Student: Here are the two sequences I'm starting from. The target is listed as RNA signal recognition particle 4.5S RNA from Pseudomonadota, though the chain shown is a protein:
Target: MSYVWGFLVAVPEENKAAYIESAGKSWPLFRDYGATAHWECWEEDVPEGEVTSFPMAVKREPGEKVVFSWVVFPDKATATRCHESFGNDRRWDDLSMPFDGKRMVYGYFDQVFAQTA
The binder is an antibody Fv, a VH and a VL, numbered sequentially along each chain:
Starting design: VH: DVQLQESGPSLVKPSQTLSLTCSVTGDDIFWRSSSWIRKFPGNRLEYMGYVFLEEYTNYNPSLKSRISITRDTSKNQYYLDLNSVTTEDTATYYCANGHLRYWGQGTLVTVSA VL: DIVLTQSPATLSVTPGNSVSLSCRASQSVSNNLHWYQQKSHESPRLLIKFASERESGIPSRFSGSGSGTDFTLSINSVETEDFGMYFCQQGYELPITFGGGTKLEIK

Predicted starting complex, target first:
């Protein structure tokens, strides 16, 4: 059973290259803590919504794009160690955060269904 | 430039609570590990603990239920409360941010009757 | 708790000479060992992170080496502004701990 850390961020479009660079630098850290996959998905065609939406969830502002992302772990214990490292491991401080972190939405999920072609 | 400044009383009586504030400029503490460290007479440093995202805390077991570290990200400040102090808590108290990358100047706190 | 033992407690050196400061851990800390400088009436300054990585803005005369339990901070051609206290710190296991320090002083 896989365990997923999922997150949404609102990133200024001019910061796309910096965001991708930071994601690339973050992967060795996630891998060191046992992550098995990392996905970063930039907004392409995201509905504005009426009741709710991805843009509403992150309070997206003019000039920003939503990034839909997740990191996969083999189990909860592994993911928990990685989460705790955000407060303990100085290597995370070397990453730029080219977005407003206070509007970041995140959480942990059990992977209840998965198929690949 | 990141700057940290400790503030609070320099003298506290035994059994009281020591309360200190760290004010941070030049960096947003929201995504940072915000720590307190103290240096005893004789240059021995002791890591006290930190507060992080979602107000997660981790404290040195030696301080256990006596310590509380909290923050107010809207003021870019974080706080130390140390309960039931004794003369053995006399030390210079430092705040540090970014996993001990940036330190304040330190404030001497004397615990005496 | 992981105990860090620094030696010597005091090191006297003539400016221009090179020195090495030792930090030994009571158990392996891998490369999670960091070095700080603290001059009189100043805040600690991070010099070396992860045993050997120099912090931005730190002169190249400072270097670190070691892994596991034995670590060394080297200062090549000591300058007058280098005198002060030096601490090692491990971040491998909570609680974070510090060494007792080495005082670098003018001979």
């Amino acid at each position: 059973m896989s365990y997923v850390w999922g997150f949404l961020v609102a990133v200024p479009e001019e910061n796309k290259a910096a965001y991708i660079e930071s994601a690339g630098k973050s992967w060795p850290l996630f891998r060191d803590y046992g992550a098995t996959a990392h996905w970063e998905c930039w907004e392409e065609d995201v509905p504005e919504g009426e009741v709710t939406s991805f843009p509403m969830a992150v309070k997206r502002e003019p000039g920003e794009k939503v990034v839909f992302s997740w990191v996969v772990f083999p189990d909860k214990a592994t993911a928990t160690r990685c989460h705790e490292s955000f407060g303990n491991d100085r290597r995370w401080d070397d990453l730029s955060m080219p977005f407003d972190g206070k509007r970041m939405v995140y959480g942990y999920f059990d992977q209840v269904f998965a198929q690949t072609a | 430039d990141v700057q940290l400044q400790e503030s609070g009383p320099s003298l506290v009586k035994p059994s009281q609570t020591l309360s200190l504030t760290c004010s941070v400029t030049g960096d947003d503490i929201f995504w940072r590990s915000s720590s307190w460290i103290r240096k005893f007479p004789g240059n021995r440093l002791e890591y006290m603990g930190y507060v992080f995202l979602e107000e997660y805390t981790n404290y040195n077991p030696s301080l256990k239920s006596r310590i509380s570290i909290t923050r107010d990200t809207s003021k870019n400040q974080y706080y130390l409360d140390l309960n039931s102090v004794t003369t053995e808590d006399t030390a210079t108290y430092y705040c540090a941010n970014g996993h001990l990358r940036y330190w304040g100047q330190g404030t001497l706190v004397t615990v005496s009757a | 708790d992981i105990v860090l033992t620094q030696s010597p407690a005091t090191l006297s050196v003539t400016p221009g000479n090179s020195v090495s400061l030792s930090c030994r851990a009571s158990q392996s800390v891998s490369n999670n060992l960091h070095w700080y400088q603290q001059k009189s009436h100043e805040s600690p300054r991070l010099l070396i992170k992860f045993a050997s990585e120099r912090e931005s803005g730190i002169p190249s005369r400072f270097s670190g080496s070691g892994s596991g339990t034995d670590f060394t901070l080297s200062i090549n051609s000591v300058e007058t502004e280098d005198f002060g206290m030096y601490f090692c710190q491990q971040g491998y296991e909570l609680p974070i701990t510090f060494g007792g320090g080495t005082k670098l002083e003018i001979k």
Where does it sit?

Tutor: On a helical stretch of the target, H83 to D93, flanked by greasy residues (W5, F7, M97, F99, M104, Y106) and by G101 and K102. The heavy chain covers most of this, while the light chain gathers around R90 and N88. Prefixes H: and L: mark binder residues; those without a prefix belong to the target. Every structure and outcome we discuss is computed, not measured.

Student: Step 1 is H:L53→M, in CDR-H2. Does predicted binding rise?

Tutor: No, it is predicted to stay flat, so the starting design remains the best design so far. H:L53 lies against target Y106, and H:M53 does the same. Both side chains are uncharged and greasy, which probably explains the tie.

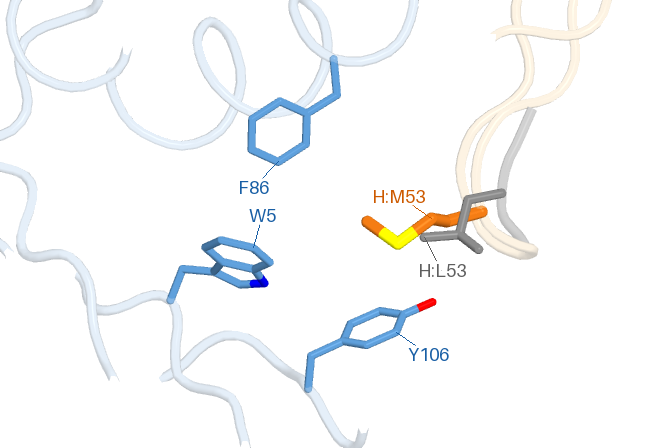
Close-up of H:L53→M, with the old side chain in gray, the new one in orange, and target W5, F86 and Y106 in blue. Here and below, any dashes link polar atoms that lie close in one sampled model; the discussion ignores those that don't recur across predictions.

Student: Step 2 combines H:L53→S and H:E54→D in CDR-H2 with L:F50→L in CDR-L2. Is that variant worth synthesizing if I want stronger predicted binding?

Tutor: No, it is predicted to bind less well, so none of the three is kept. Before, H:L53 and H:E54 rest on target Y106, and L:F50 covers R90 and R91. Afterwards the model gives no reliable placement for the new side chains. Losing greasy surface at H:53 and an aromatic ring at L:50 may both hurt, but the trio can't be separated.

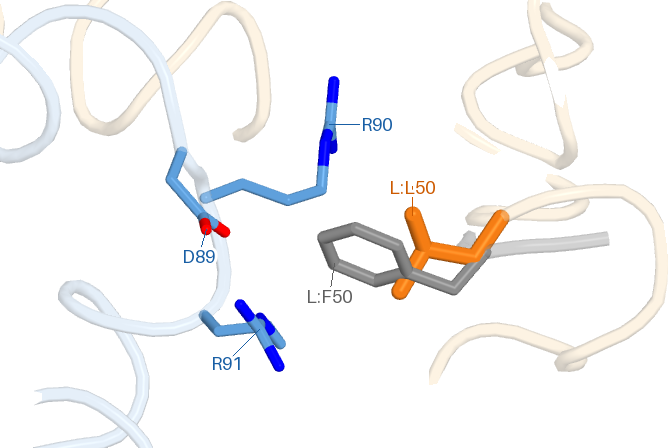
Close-up of L:F50→L, with target D89, R90 and R91.

Student: Step 3 is H:F30→S in CDR-H1, H:Y50→S in CDR-H2 and L:L94→I in CDR-L3. True or false: it is predicted to bind less tightly than the best design so far?

Tutor: True, the prediction is weaker, and the start stands. H:F30 covers target G101 and K102, H:Y50 contacts G87 and N88 with a hydrogen bond to N88, and L:L94 touches N88. The replacements can't be placed confidently. Two of them swap an aromatic ring for a tiny polar group, a likely loss of contact surface, though blame can't be divided.

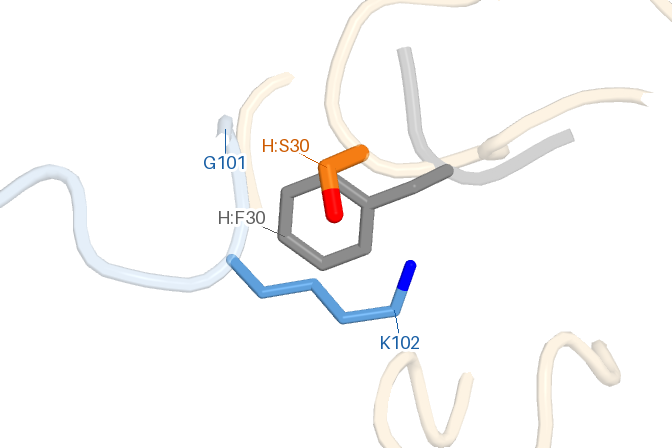
Close-up of H:F30→S, with target G101 and K102.

Student: Step 4 is H:S33→V, alone, in CDR-H1. Does predicted binding rise?

Tutor: Yes, the prediction rises by a large margin; H:V33 is carried forward. H:S33 touches target G87 and its side chain hydrogen-bonds to that residue's backbone. H:V33 gives up the bond but keeps the contact. The likely reason is that a greasy side chain suits this spot better than a hydroxyl. In the new model, the backbones of L:G91 and L:Y92 also hydrogen-bond to target N88, while H:H99 loses its bond to the N88 backbone.

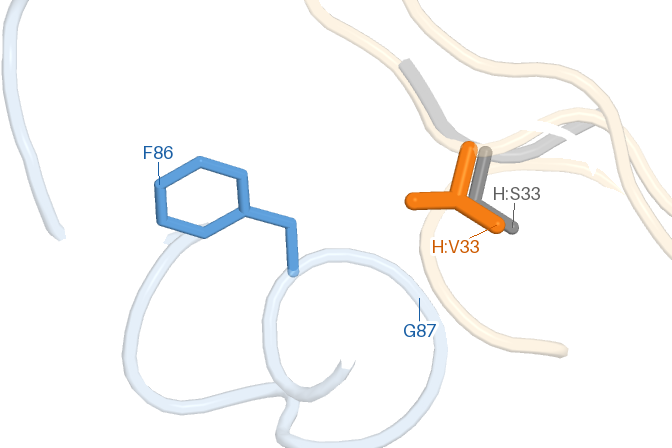
Close-up of H:S33→V, with target F86 and G87.

Student: Step 5 puts H:Y50→L and H:F52→M in CDR-H2 together with L:L94→S in CDR-L3. Is it worth synthesizing, going by predicted binding?

Tutor: No, it is predicted to be a weaker binder, so the step 4 design stays. H:L50 still rests on target G87 and H:M52 still rests on F86, but L:S94 has only a faint contact with N88, where L:L94 had a firm one. Hydrogen bonds from H:E55 to Y106 and from H:Y56 to Y108 also disappear. Those losses fit the result without showing which substitution matters.

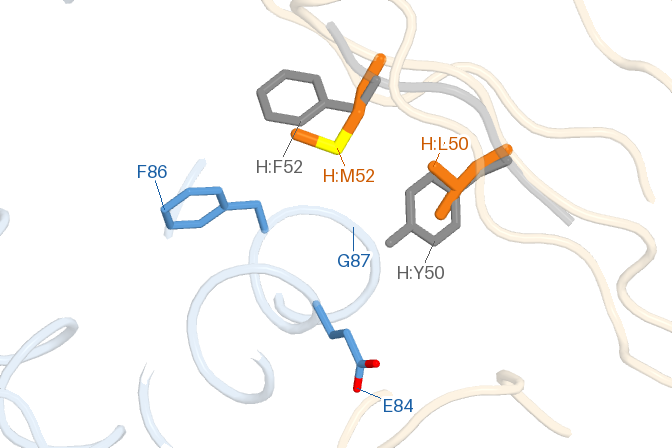
Close-up of H:Y50→L and H:F52→M, with target E84, F86 and G87.

Student: Step 6 is H:E54→F in CDR-H2. True or false: it is predicted to bind less tightly than the best design so far?

Tutor: False; binding is predicted to be roughly equal, and the substitution isn't kept. H:E54 has no steady target contact here, while H:F54 reaches target M104 and Y106. Against that, the hydrogen bonds from H:E55 to Y106 and H:Y56 to Y108 vanish. Gain and loss may cancel.

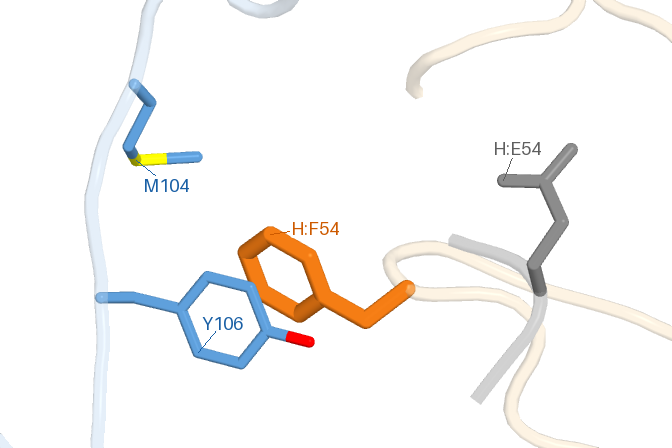
Close-up of H:E54→F, with target M104 and Y106.

Student: Step 7 uses H:E54→F again, now with H:F52→D in CDR-H2 and H:G98→R in CDR-H3. Does predicted binding rise?

Tutor: Yes, it is predicted to rise, and all three are carried forward. H:F52 sat on target F86; H:D52 hydrogen-bonds to H83 instead. H:F54 now lies among W5, H83, F86, M104 and Y106, a largely greasy, aromatic group that plausibly suits a phenyl ring. H:Y56 gains a hydrogen bond to E84. Position H:98 has only a faint contact with D93 either way. Since H:E54→F alone is flat in step 6, the gain seems to need its partners or the combination, but which one is unresolved.

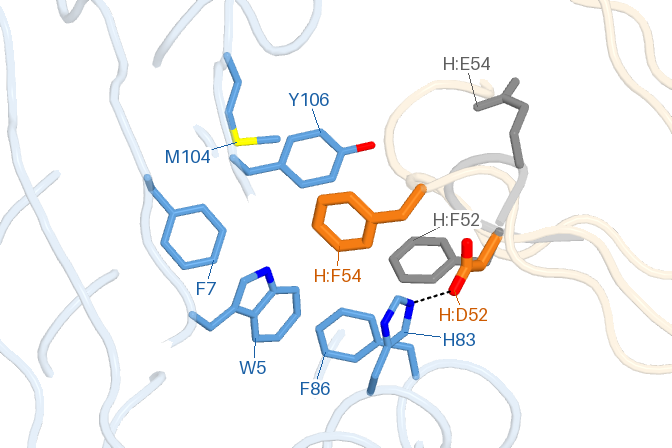
Close-up of H:E54→F and H:F52→D, the old binder laid onto the new pose, with target W5, F7, H83, F86, M104 and Y106.

Student: Step 8 is H:F30→I in CDR-H1. Is it worth synthesizing if I'm after stronger predicted binding?

Tutor: Probably not; predicted binding looks unchanged, so H:F30 stays. Both side chains cover target G101 and K102, and both are greasy, which likely makes them interchangeable here. Contacts shift elsewhere, with H:Y56 letting go of E84 and H:V33 reaching F86, but with no net effect on the prediction.

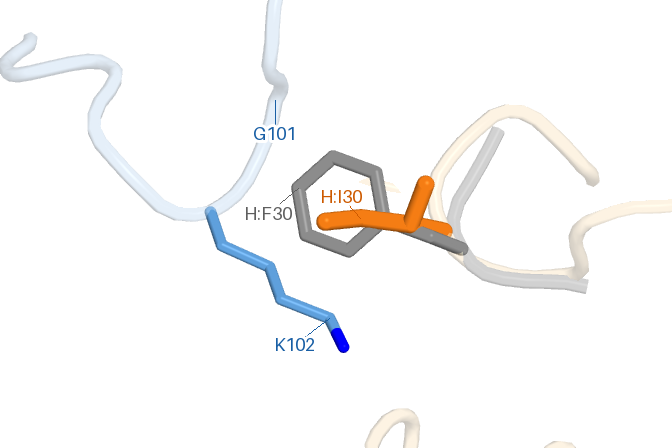
Close-up of H:F30→I, with target G101 and K102.

Student: Step 9 pairs H:F30→L with H:F54→Y. True or false: it is predicted to bind less tightly than the best design so far?

Tutor: True, the prediction falls, and neither is kept. Yet H:L30 still covers target G101 and K102, and H:Y54 keeps all its neighbors, adds F7 and gains a backbone hydrogen bond to Y106. H:Y56 does lose E84, but so it does in step 8, which is flat. The contacts don't explain this drop.

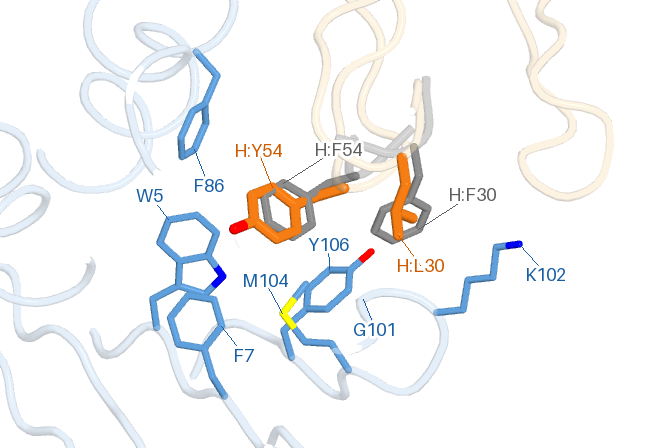
Close-up of H:F30→L and H:F54→Y, with target W5, F7, F86, G101, K102, M104 and Y106.

Student: Step 10 is L:V29→I in CDR-L1. Does predicted binding rise?

Tutor: No, it stays flat in the prediction, and L:V29 remains. Neither side chain has a steady target contact, so a slightly larger greasy group probably has little to act on.

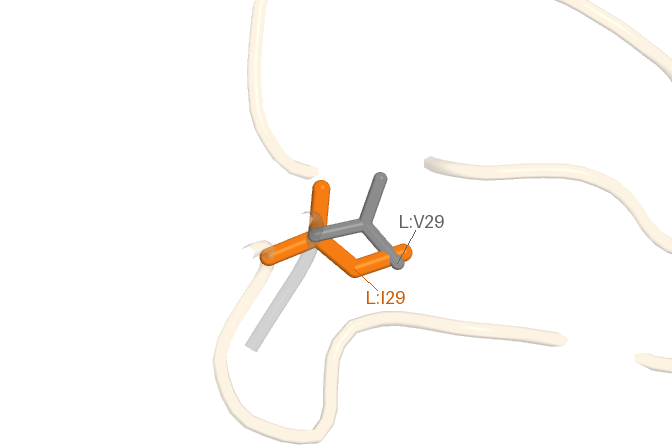
Close-up of L:V29→I, with no target residue close enough to be drawn.

Student: Step 11 is H:V33→T in CDR-H1 with H:L53→F and H:Y56→G in CDR-H2. Is that one worth synthesizing?

Tutor: No, its predicted binding is weaker, so the step 7 design stands. H:T33 still touches target G87 and its side chain hydrogen-bonds to the F86 backbone. H:F53 keeps F86 and adds M104. H:G56, with no side chain, loses the contact and hydrogen bond to E84, and H:D52 loses its bond to H83. The lost polar contacts are a plausible cause, but the three changes are tangled together.

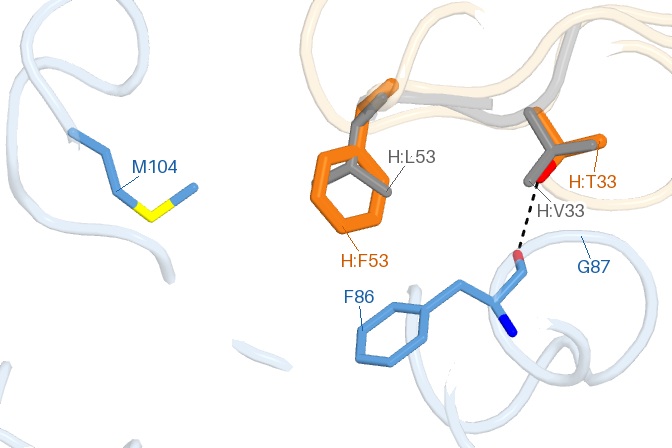
Close-up of H:V33→T and H:L53→F, with target F86, G87 and M104.

Student: Step 12 is H:F30→Y with H:R32→K, both in CDR-H1. True or false: it is predicted to bind less tightly than the best design so far?

Tutor: True, the pair is predicted to be weaker, and neither is kept. H:Y30 holds target G101 and K102 and even adds a side-chain hydrogen bond to the G101 backbone. H:R32 has only a slight contact with D93, and H:K32 has none. That is too little to account for the result.

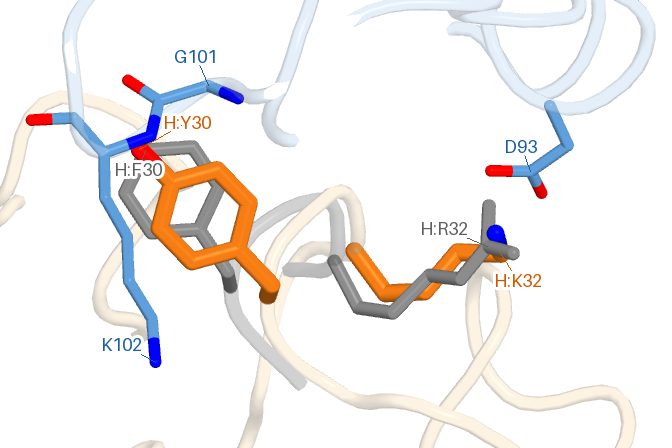
Close-up of H:F30→Y and H:R32→K, with target D93, G101 and K102.

Student: Step 13 is H:R101→L in CDR-H3. Does predicted binding rise?

Tutor: No, it is predicted to stay flat, and H:R101 remains. Neither side chain makes steady contact with the target, which probably explains why removing the charge changes so little.

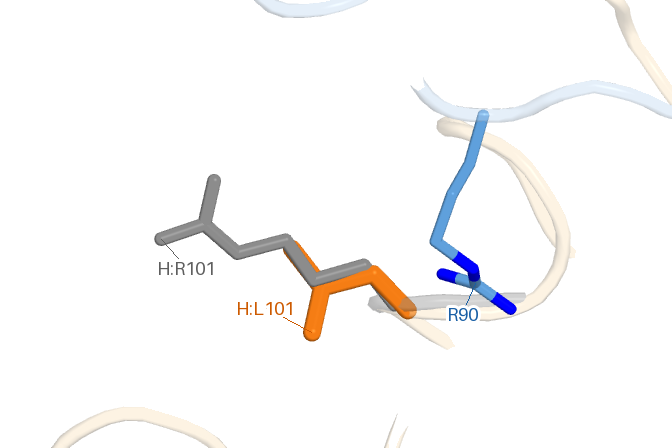
Close-up of H:R101→L, with target R90.

Student: Step 14 is H:L53→M in CDR-H2 with L:N32→A in CDR-L1. Is it worth synthesizing, going by the predictions?

Tutor: Yes, likely worth it; binding is predicted to improve, and both are carried forward. H:M53 rests on target F86 just as H:L53 did, while L:A32 drops a faint contact with N88. Elsewhere, H:W31 gains M104, H:F54 gains F7 and H:Y56 gains H83. H:L53→M was flat alone in step 1, but on an earlier design, so the credit can't be assigned.

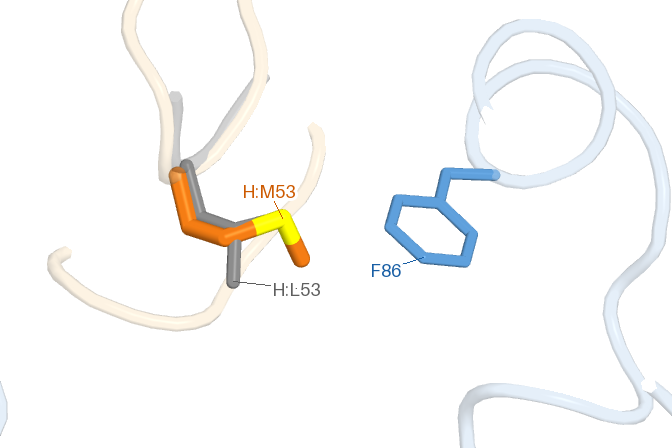
Close-up of H:L53→M, with target F86.

Student: Step 15 is H:Y50→L, by itself. True or false: it is predicted to bind less tightly than the best design so far?

Tutor: False; binding is predicted to be roughly equal, and H:Y50 stays. Either side chain rests on target G87, which may need only a greasy surface against it.

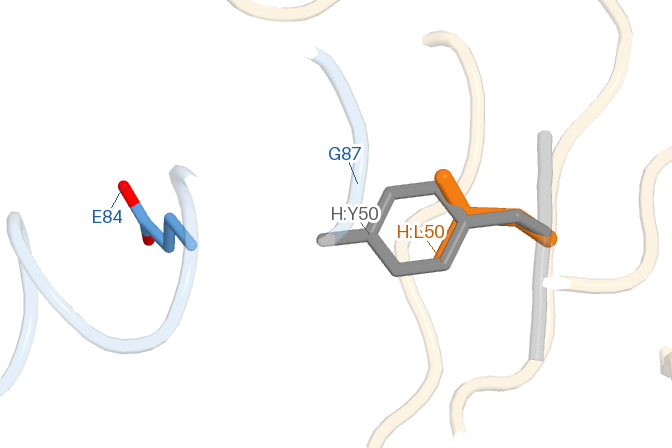
Close-up of H:Y50→L, with target E84 and G87.

Student: Step 16 is H:R98→K with L:Y92→H, both in third CDR loops. Does predicted binding rise?

Tutor: No, the prediction stays flat, and neither is kept. H:K98 keeps a positive charge and sits more firmly on target D93 than H:R98 does. Position L:92 bonds to N88 through its backbone, so changing its side chain leaves that bond intact.

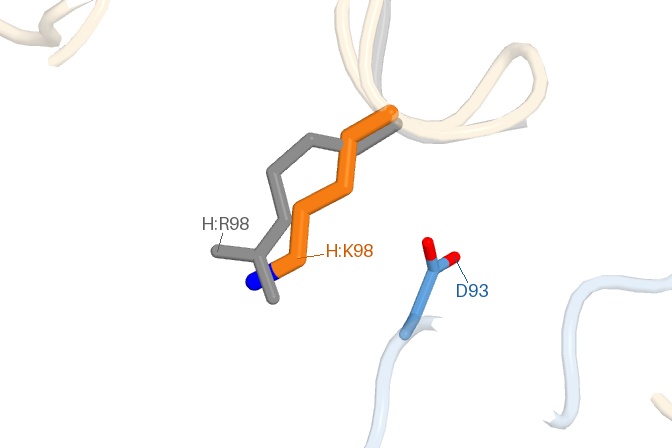
Close-up of H:R98→K, with target D93.

Student: Step 17 is H:H99→D in CDR-H3. Is it worth synthesizing?

Tutor: No, binding is predicted to drop by a large margin, so H:H99 stays. Its side chain hydrogen-bonds to target D93 and the F86 backbone, and touches N88, D89, R90 and D93. H:D99 keeps only R90, including the backbone hydrogen bond. Placing a negative charge near acidic D89 and D93 is a likely cause.

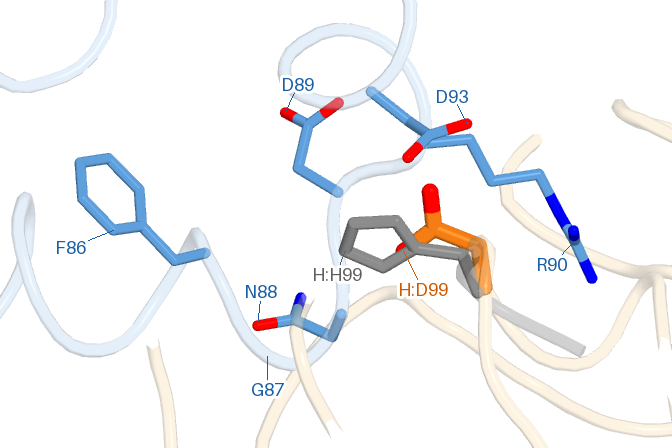
Close-up of H:H99→D, with target F86, G87, N88, D89, R90 and D93.

Student: So which design finishes on top?

Tutor: The one from step 14, predicted to bind far better than the start. It carries H:S33→V, H:F52→D, H:L53→M, H:E54→F, H:G98→R and L:N32→A.
Final design: VH: DVQLQESGPSLVKPSQTLSLTCSVTGDDIFWRVSSWIRKFPGNRLEYMGYVDMFEYTNYNPSLKSRISITRDTSKNQYYLDLNSVTTEDTATYYCANRHLRYWGQGTLVTVSA VL: DIVLTQSPATLSVTPGNSVSLSCRASQSVSNALHWYQQKSHESPRLLIKFASERESGIPSRFSGSGSGTDFTLSINSVETEDFGMYFCQQGYELPITFGGGTKLEIK

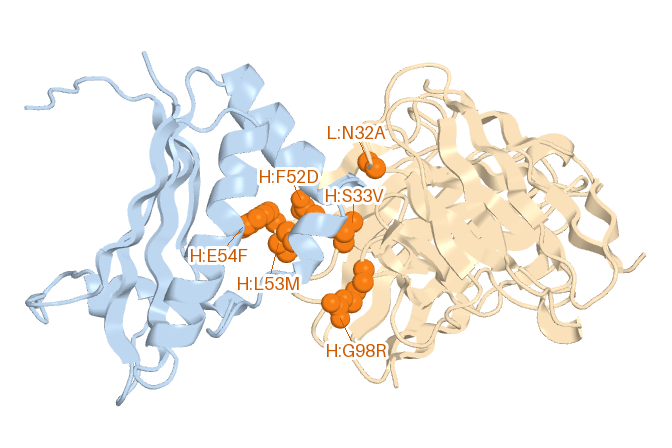
The whole final complex, with the target in pale blue, the binder in pale orange, and the side chains that differ from the start as orange spheres.

Student: What does this target want from a binder, then?

Tutor: The predictions favor a small greasy side chain at H:33, against G87: valine clearly outranks serine, and threonine appears only in a weaker trio. They favor keeping histidine at H:99 amid F86, N88, R90 and D93, and avoiding an acid there. At H:54, phenylalanine sits well among the aromatic and greasy residues, though its predicted benefit shows only alongside H:D52 and H:R98.

Some positions look forgiving. H:30 accepts phenylalanine or isoleucine over G101 and K102, H:50 accepts tyrosine or leucine, and H:53 suits leucine or methionine. Serine at any of these appears only in weaker combinations, so avoiding it is sensible but unproven. Keeping H:Y56 near E84, L:F50 over R90 and R91, and L:L94 on N88 is equally tentative advice, since changes there were never tested alone. L:29 and H:101, without steady contacts, offer little to gain from the swaps tried.